# Reshaping a minibinder against a DUF2691 family protein

The binder covered a patch of strands and neighbouring loops on a DUF2691 family protein from Ectobacillus antri. Tyrosines and aliphatic side chains lay across the strands, with charged residues around them.

Target sequence, possibly one domain of the protein: MEHIGVRFRAPGDENTMVSILQLLEFVDIETYMWQVTNHEIYIIKDDGFVGTDGLFGDRSSVYSGKEIELELTGKKYYAISISLRGFPKHVDKNEIENFYLKDIFDFPQMSCELILNLVDNDYLFFLCKDETLLDVARNHFKNIGCYDITYITST

Starting minibinder, 63 residues: MRERLEIIKIKVIDERNGKYYLHVRAFDKELFQYISVVIAVPVTDDEEKIYEKGYEALIKKIQ

This is the structural model for those sequences.
Amino acid sequence: MEHIGVRFRAPGDENTMVSILQLLEFVDIETYMWQVTNHEIYIIKDDGFVGTDGLFGDRSSVYSGKEIELELTGKKYYAISISLRGFPKHVDKNEIENFYLKDIFDFPQMSCELILNLVDNDYLFFLCKDETLLDVARNHFKNIGCYDITYITST
Amino acid sequence: MRERLEIIKIKVIDERNGKYYLHVRAFDKELFQYISVVIAVPVTDDEEKIYEKGYEALIKKIQ
């Protein structure tokens, strides 16, 4: 029985907006190319603006780790949904752009190395092929206050 | 008047500069799935007005 990831809940403070960069702090995000997809993420500005313009565009696209950092740094946002999918840099960009995962149990056979998925600023899963990195991830999520952390197992 | 959307939750996710920022979540009875929106409204005790604003925003989203 192999662990392919964890499911968990964001920290319990009702007014805390989940930081994607904090969630990924244990990952060297610059070692991957990232598909950002299934995203509905609201920017909240001090002047009262709230909208989905200005983060990752309106369609699935491929980003470097540096571009992910630049997109998210210094912004207040609230994710209804977002999926970040990390690939080795040698994977062809067209393959990354067209990557589709219908069933998370297919993840071990795919070229994607890790996935962070966030829904309603609360429900998360993290998939990872590297078992050592998955253990690091689980401890990291616990340390930042995530809870109800359970393994996702392949059979 | 038919209620396609059933609001199940309105959550204040932030309050600043005289506004509530609200996560409004509803069930869409026609598509049999959940739908959400984030809106800003002036701070008010009028719960019916908050509900109406949330419902209106969700309707605009599905149009």
């Amino acid at each position: 029985m192999e662990h392919i990831g964890v499911r968990f809940r964001a920290p319990g403070d009702e007014n805390t907006m989940v930081s994607i960069l904090q969630l990924l702090e244990f990952v060297d995000i610059e070692t991957y190319m990232w598909q950002v997809t299934n995203h509905e993420i609201y920017i909240i500005k001090d002047d009262g603006f709230v909208g989905t313009d200005g983060l990752f565009g309106d369609r699935s696209s491929v980003y470097s780790g540096k571009e992910i950092e630049l997109e998210l740094t210094g912004k207040k946002y609230y994710a209804i949904s977002i999926s970040l999918r990390g690939f080795p840099k040698h994977v062809d960009k067209n393959e990354i752009e067209n990557f589709y995962l219908k069933d998370i149990f297919d993840f071990p056979q795919m070229s994607c190395e890790l996935i962070l998925n966030l829904v309603d600023n609360d429900y998360l899963f993290f998939l990872c092929k590297d078992e050592t990195l998955l253990d690091v991830a689980r401890n990291h999520f616990k340390n930042i206050g995530c809870y109800d952390i359970t393994y996702i197992t392949s059979t | 008047m038919r209620e396609r959307l059933e609001i199940i939750k309105i959550k204040v996710i932030d309050e600043r500069n005289g506004k509530y920022y609200l996560h409004v979540r509803a069930f869409d009875k026609e598509l049999f799935q959940y739908i959400s929106v984030v809106i800003a409204v002036p701070v008010t005790d009028d719960e019916e007005k908050i509900y109406e604003k949330g419902y209106e925003a969700l309707i605009k989203k599905i149009q």

Every structure and every change in binding described here was computed for the variant in question, and none was measured.

The binder presented three strands. Its Ile13, Tyr21, His23, Ser36 and Val38 rested against the target's Met17, Tyr42, Ile44, Gly48, Tyr78 and Ile80. Salt bridges joined binder Asp14, Arg16, Arg25 and Lys61 to target Lys76, Asp46, Asp120 and Glu40, respectively. Each mutant was made from the best design so far, the incumbent, and compared with it.

## I13V

Given I13V, the mutant was expected to fall short of the incumbent in binding the target. On the binder's first strand, Ile13 had packed against target Met17 and Tyr78. Valine is one carbon shorter and may have left a gap, but the mutant could not be placed reliably enough to tell. Ile13 stayed.

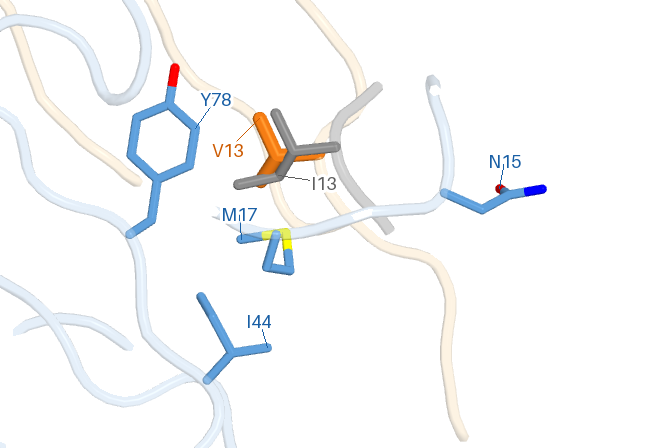
I13V beside target Asn15, Met17, Ile44 and Tyr78, with the old side chain gray, the new one orange and the target's residues blue. Dashes in these pictures mark polar contacts in a single prediction; the text goes by what most predictions agree on, which may be fewer bonds.

## S36Y and V38Y

The thing to know about S36Y with V38Y was that the pair greatly weakened the predicted interaction. On the binder's third strand, Ser36 had touched target Ile80, and Val38 had nestled among target Tyr42, Tyr78 and Ile80. No dependable arrangement of the complex emerged with the tyrosines. Crowding was a plausible cause, though neither replacement could be blamed individually. Both were dropped.

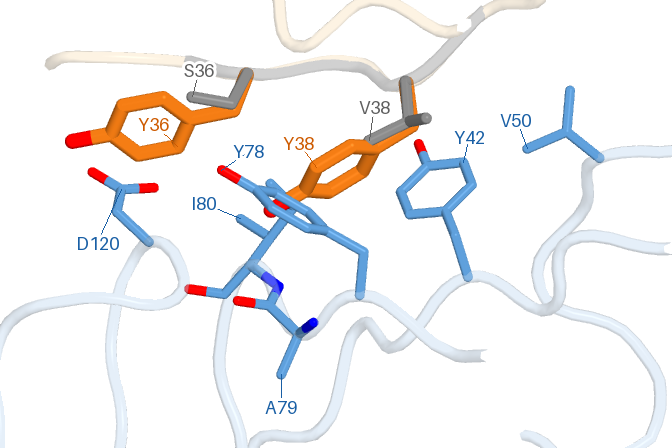
S36Y and V38Y laid onto the earlier design's pose, near target Tyr42, Val50, Tyr78, Ile80 and Asp120.

## Y21F and V37I

With Y21F and V37I included, the binder was predicted to outbind the incumbent. Tyr21, on its second strand, had lain against target Ile44 and Gly48. Phe21 kept those partners and reached target Val50, suggesting that a ring without a hydroxyl suited this nonpolar spot. On the third strand, binder residue 37 only grazed target Tyr42, whether valine or isoleucine. This comparison could not divide the credit, and both replacements entered the new incumbent.

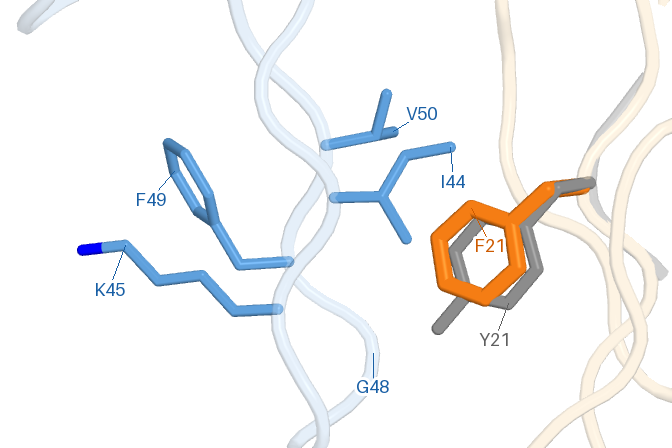
Y21F among target Ile44, Lys45, Gly48, Phe49 and Val50.

## R16Q

Given R16Q, the mutant was expected to surpass the incumbent. Arg16, on the binder's first strand, had formed a salt bridge with target Asp46 but also sat near the positive charge of target Lys76. Gln16 merely brushed those residues and target Ile44 and Lys45. Relief from repulsion may have been worth more than the bridge, since a charged side chain feels all its neighbours. Gln16 was carried forward.

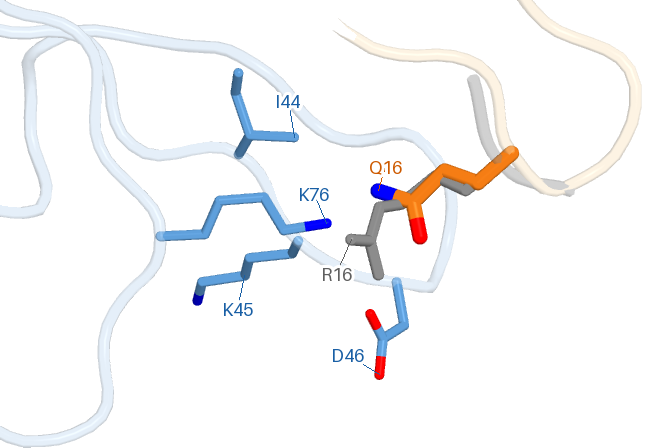
R16Q near target Ile44, Lys45, Asp46 and Lys76.

## V38E

The replacement V38E sharply weakened the modelled interaction. In the incumbent, binder Val38 was surrounded by target Tyr42, Val50, Tyr78 and Ile80, whereas the mutant had no convincing docked position. Glutamate would probably have had to shed water there without a positive partner to compensate. Val38 was retained.

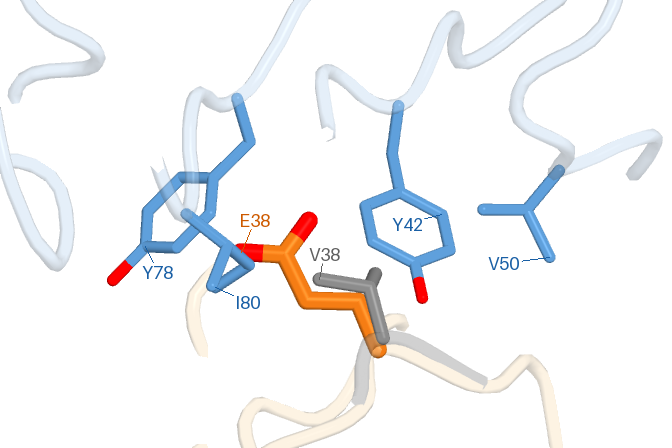
V38E laid onto the earlier design's pose, among target Tyr42, Val50, Tyr78 and Ile80.

## I37P

As long as it carried I37P, the binder was predicted to underperform the incumbent badly. Its Ile37 had hardly met target Tyr42, so little direct contact was at stake, yet the mutant's placement became uncertain. Proline lacks a backbone amide hydrogen and fits poorly within strands, so it probably distorted the strand bearing binder Ser36 and Val38. It was discarded.

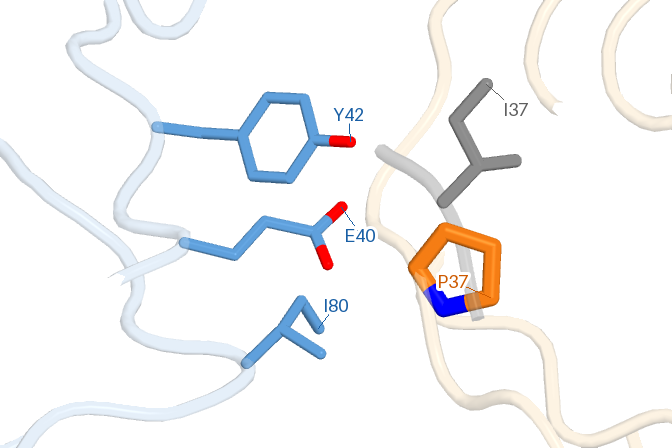
I37P laid onto the earlier design's pose, near target Glu40, Tyr42 and Ile80.

## S36A

Given S36A, the mutant was expected to bind less well than the incumbent. By this stage, binder Ser36 both touched target Ile80 and hydrogen-bonded to target Asp120. Alanine kept the packing but had no hydroxyl for the bond. Elsewhere, binder Ile37 packed against target Tyr42 and binder Lys61 hydrogen-bonded to it, apparently without making up for the loss of polarity beside the aspartate. Ser36 stayed.

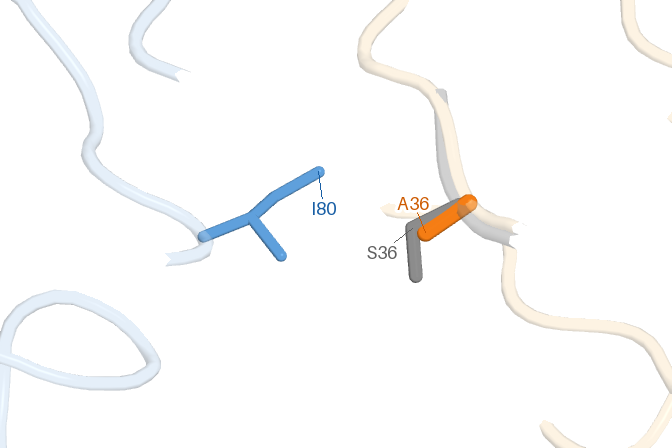
S36A beside target Ile80, with the old binder laid onto the new pose.

## S36N

The thing to know about S36N was that it left the predicted interaction about the same. Like alanine, binder Asn36 touched target Ile80, lost the bond to target Asp120, and came with the new contacts to target Tyr42. This time, however, binder Lys9 formed a salt bridge with Asp120, while binder Asp14, His23 and Val38 each lost some packing. The gains and losses may have cancelled, so the serine's bond seemed replaceable. The incumbent was unchanged.

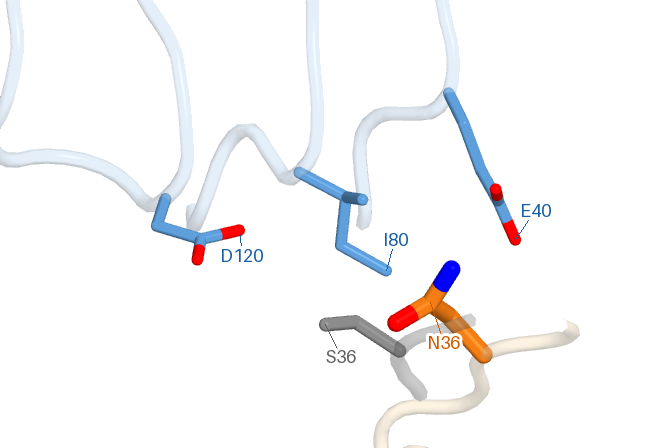
S36N near target Glu40, Ile80 and Asp120.

## S36K

With S36K in place, the binder was predicted to trail the incumbent by a wide margin. Lysine might have seemed a natural partner for target Asp120, but serine's contacts with that residue and target Ile80 gave way to a complex that could not be modelled with confidence. The long chain may have lacked room, or brought its charge too near binder Arg25, which already paired with Asp120. The replacement was rejected.

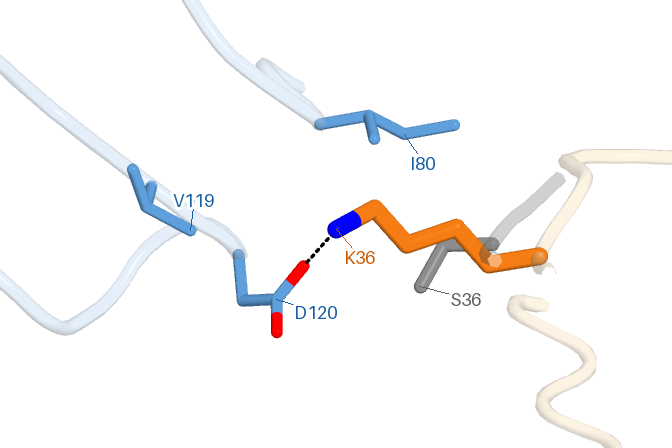
S36K near target Ile80, Val119 and Asp120.

## I13V on the updated binder

Given I13V alongside Phe21, Ile37 and Gln16, the mutant was again expected to fall short of the incumbent. Here the contacts could be read: binder Val13 still reached target Tyr78 but no longer packed against target Met17. That supported the idea that isoleucine's extra carbon helped span the two, and Ile13 was kept.

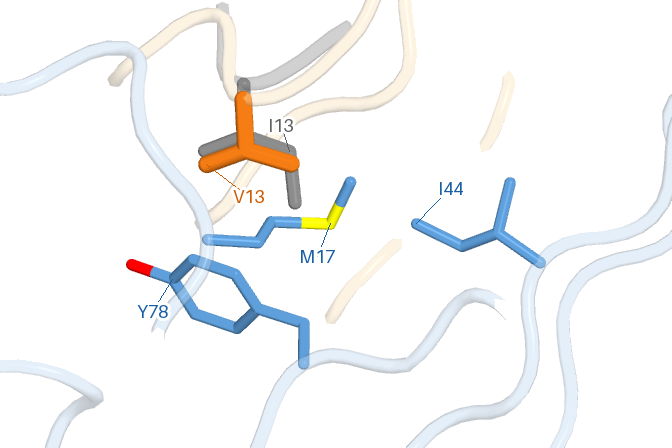
I13V beside target Met17, Ile44 and Tyr78.

## F21H

The replacement F21H greatly weakened the computed interaction. Binder His21 still touched target Gly48 and Val50 and added a hydrogen bond to the Gly48 backbone, but it lost phenylalanine's contact with target Ile44. The smaller, more polar ring probably covered this hydrophobic surface too poorly for the bond to compensate. Phe21 remained.

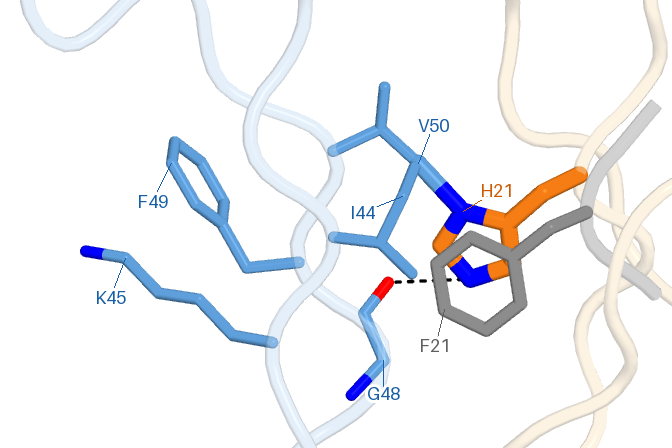
F21H among target Ile44, Lys45, Gly48, Phe49 and Val50.

## K9M

As long as K9M was included, the binder was predicted to outbind the incumbent. Neither lysine nor methionine at this position on its first strand made lasting contact with the target, so the contacts did not explain the gain. An indirect effect on the binder's strands or overall charge was possible. Met9 joined the incumbent.

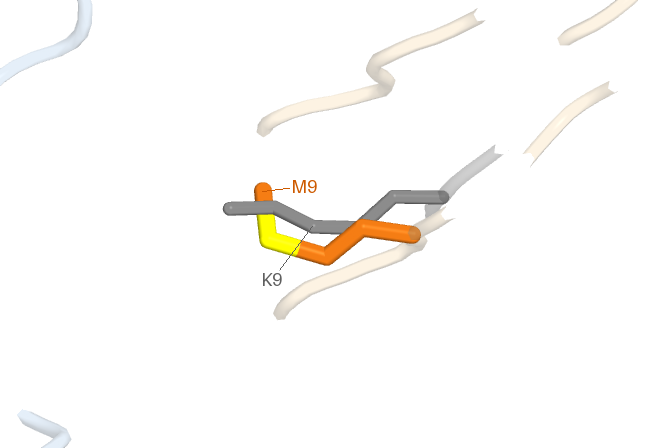
K9M, with no target residue close enough to be drawn.

## Q16N

Given Q16N, the mutant was expected to bind more strongly than the incumbent. In the incumbent's model, binder Gln16 packed against target Asp46 and hydrogen-bonded to the backbone of target Lys45. Asn16 kept the packing and bonded to the backbone of target Gly48 instead. Binder Ile13 also reached target Ile44, and binder Asn17 settled against target Asp47. The shorter amide may have let the surfaces draw closer while still avoiding arginine's charge. Asn16 was adopted.

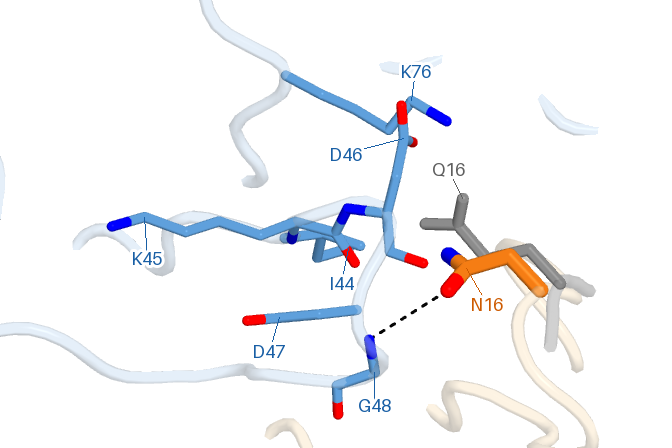
Q16N near target Ile44, Lys45, Asp46, Asp47, Gly48 and Lys76.

## D14Q and V38A

Together, D14Q and V38A weakened the predicted interaction. On the binder's first strand, Asp14 had touched target Met17 and paired with target Lys76; Gln14 traded both for a hydrogen bond to the backbone of target Lys45. Binder Ala38 kept target Tyr42 and Ile80 but lost Val50 and Tyr78.

The binder also shifted. Its Asn16 bonded to the backbone of target Asp46, its His23 bonded to target Asp120, and its Phe21 met target Tyr42, while its Ile13 left target Ile44 and its Asn17 lost a backbone bond to target Asp47. Either the broken salt bridge or the reduced packing could have been responsible, and neither replacement was kept.

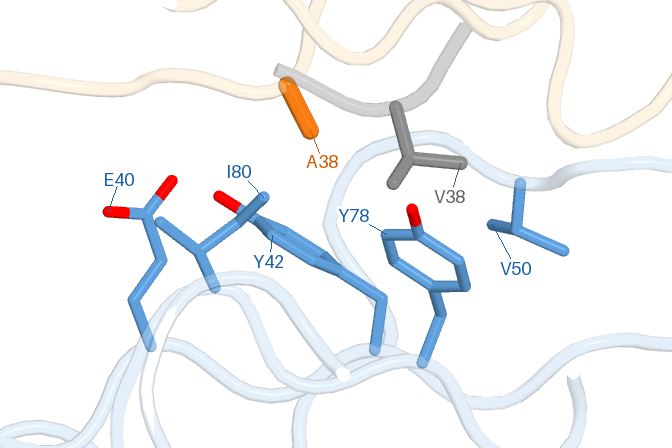
V38A among target Glu40, Tyr42, Val50, Tyr78 and Ile80.

## R25M

With R25M included, the binder was predicted to perform far below the incumbent. Arg25, on its second strand, had formed a salt bridge with target Asp120, which neutral Met25 scarcely reached. Binder Ser36 lost its bond to Asp120 too, and binder Ile13 and Asp14 came away from target Ile44 and Met17, respectively. The spread of these losses suggested that the bridge helped seat the whole binder. Arg25 stayed.

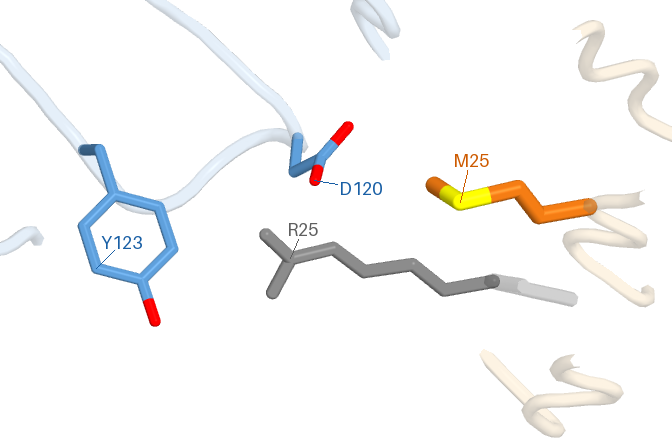
R25M near target Asp120 and Tyr123.

## V38L

Given V38L, the mutant was expected to fall far short of the incumbent. Binder Leu38 kept target Tyr42 and Tyr78 and reached Phe49, but gave up Val50 and Ile80. Binder Ile13, Asn17 and Phe21 also lost packing against target Ile44, Asp47 and Val50, respectively. Hydrophobicity alone was apparently insufficient: leucine is longer and branches farther from the backbone, and it may have propped the surfaces apart. Val38 was kept.

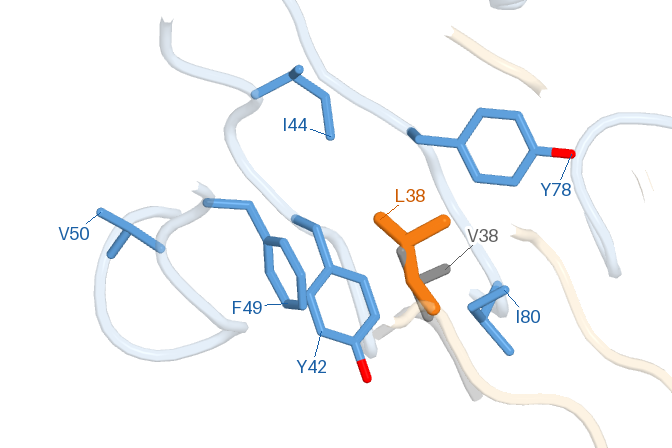
V38L among target Tyr42, Ile44, Phe49, Val50, Tyr78 and Ile80.

## F21Y

The thing to know about F21Y was that it weakened the modelled interaction. Binder Tyr21 retained the packing against target Ile44, Gly48 and Val50 and added hydrogen bonds to the backbones of target Lys45 and Gly48, so lost contacts were not the explanation. Stripping water from the hydroxyl may have cost more than those bonds repaid. This reversal isolated position 21 and favored phenylalanine, at least in this background, so Phe21 stayed.

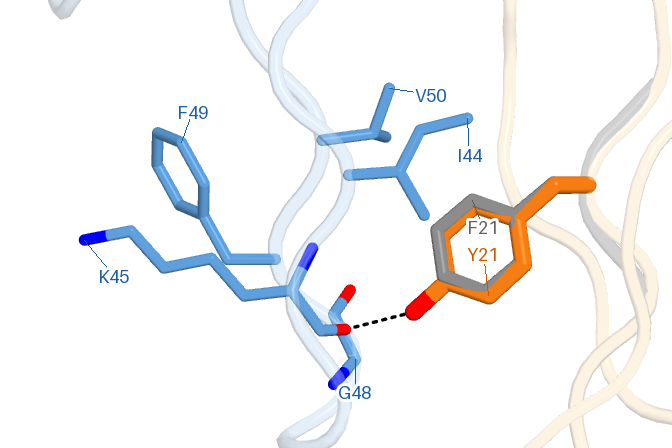
F21Y among target Ile44, Lys45, Gly48, Phe49 and Val50.

## The resulting design

The best design overall carried K9M, R16N, Y21F and V37I relative to the start. It was predicted to bind far better than the starting design, with a confidently modelled interface.

Final sequence: MRERLEIIMIKVIDENNGKYFLHVRAFDKELFQYISIVIAVPVTDDEEKIYEKGYEALIKKIQ

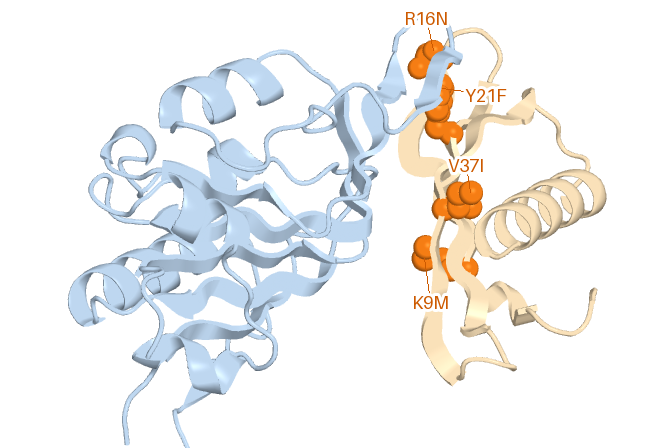
The whole final complex, with the target pale blue, the binder pale orange and the side chains that differ from the start as orange spheres.

## What this target wants from a binder

The predictions favored closely fitted nonpolar side chains at the centre: binder Val38 among target Tyr42, Val50, Tyr78 and Ile80; binder Phe21 over target Ile44, Gly48 and Val50; and binder Ile13 across target Met17, Ile44 and Tyr78.

Around these, they favored a positive Arg25 facing target Asp120, a small polar serine or asparagine at binder position 36, and a short, neutral Asn16 beside the target's Asp46 loop. Met9 helped for reasons the contacts left open. Binder His23, hydrogen-bonded to target Tyr78, and the salt bridges from binder Asp14 and Lys61 to target Lys76 and Glu40 persisted, but were never tested on their own.

The predictions disfavored charge or extra bulk at binder position 38, lysine or alanine at 36, proline at 37, a shorter side chain at 13, arginine at 16 and loss of the charge at 25. At position 21, polar rings were expected to bind less well even when they added hydrogen bonds.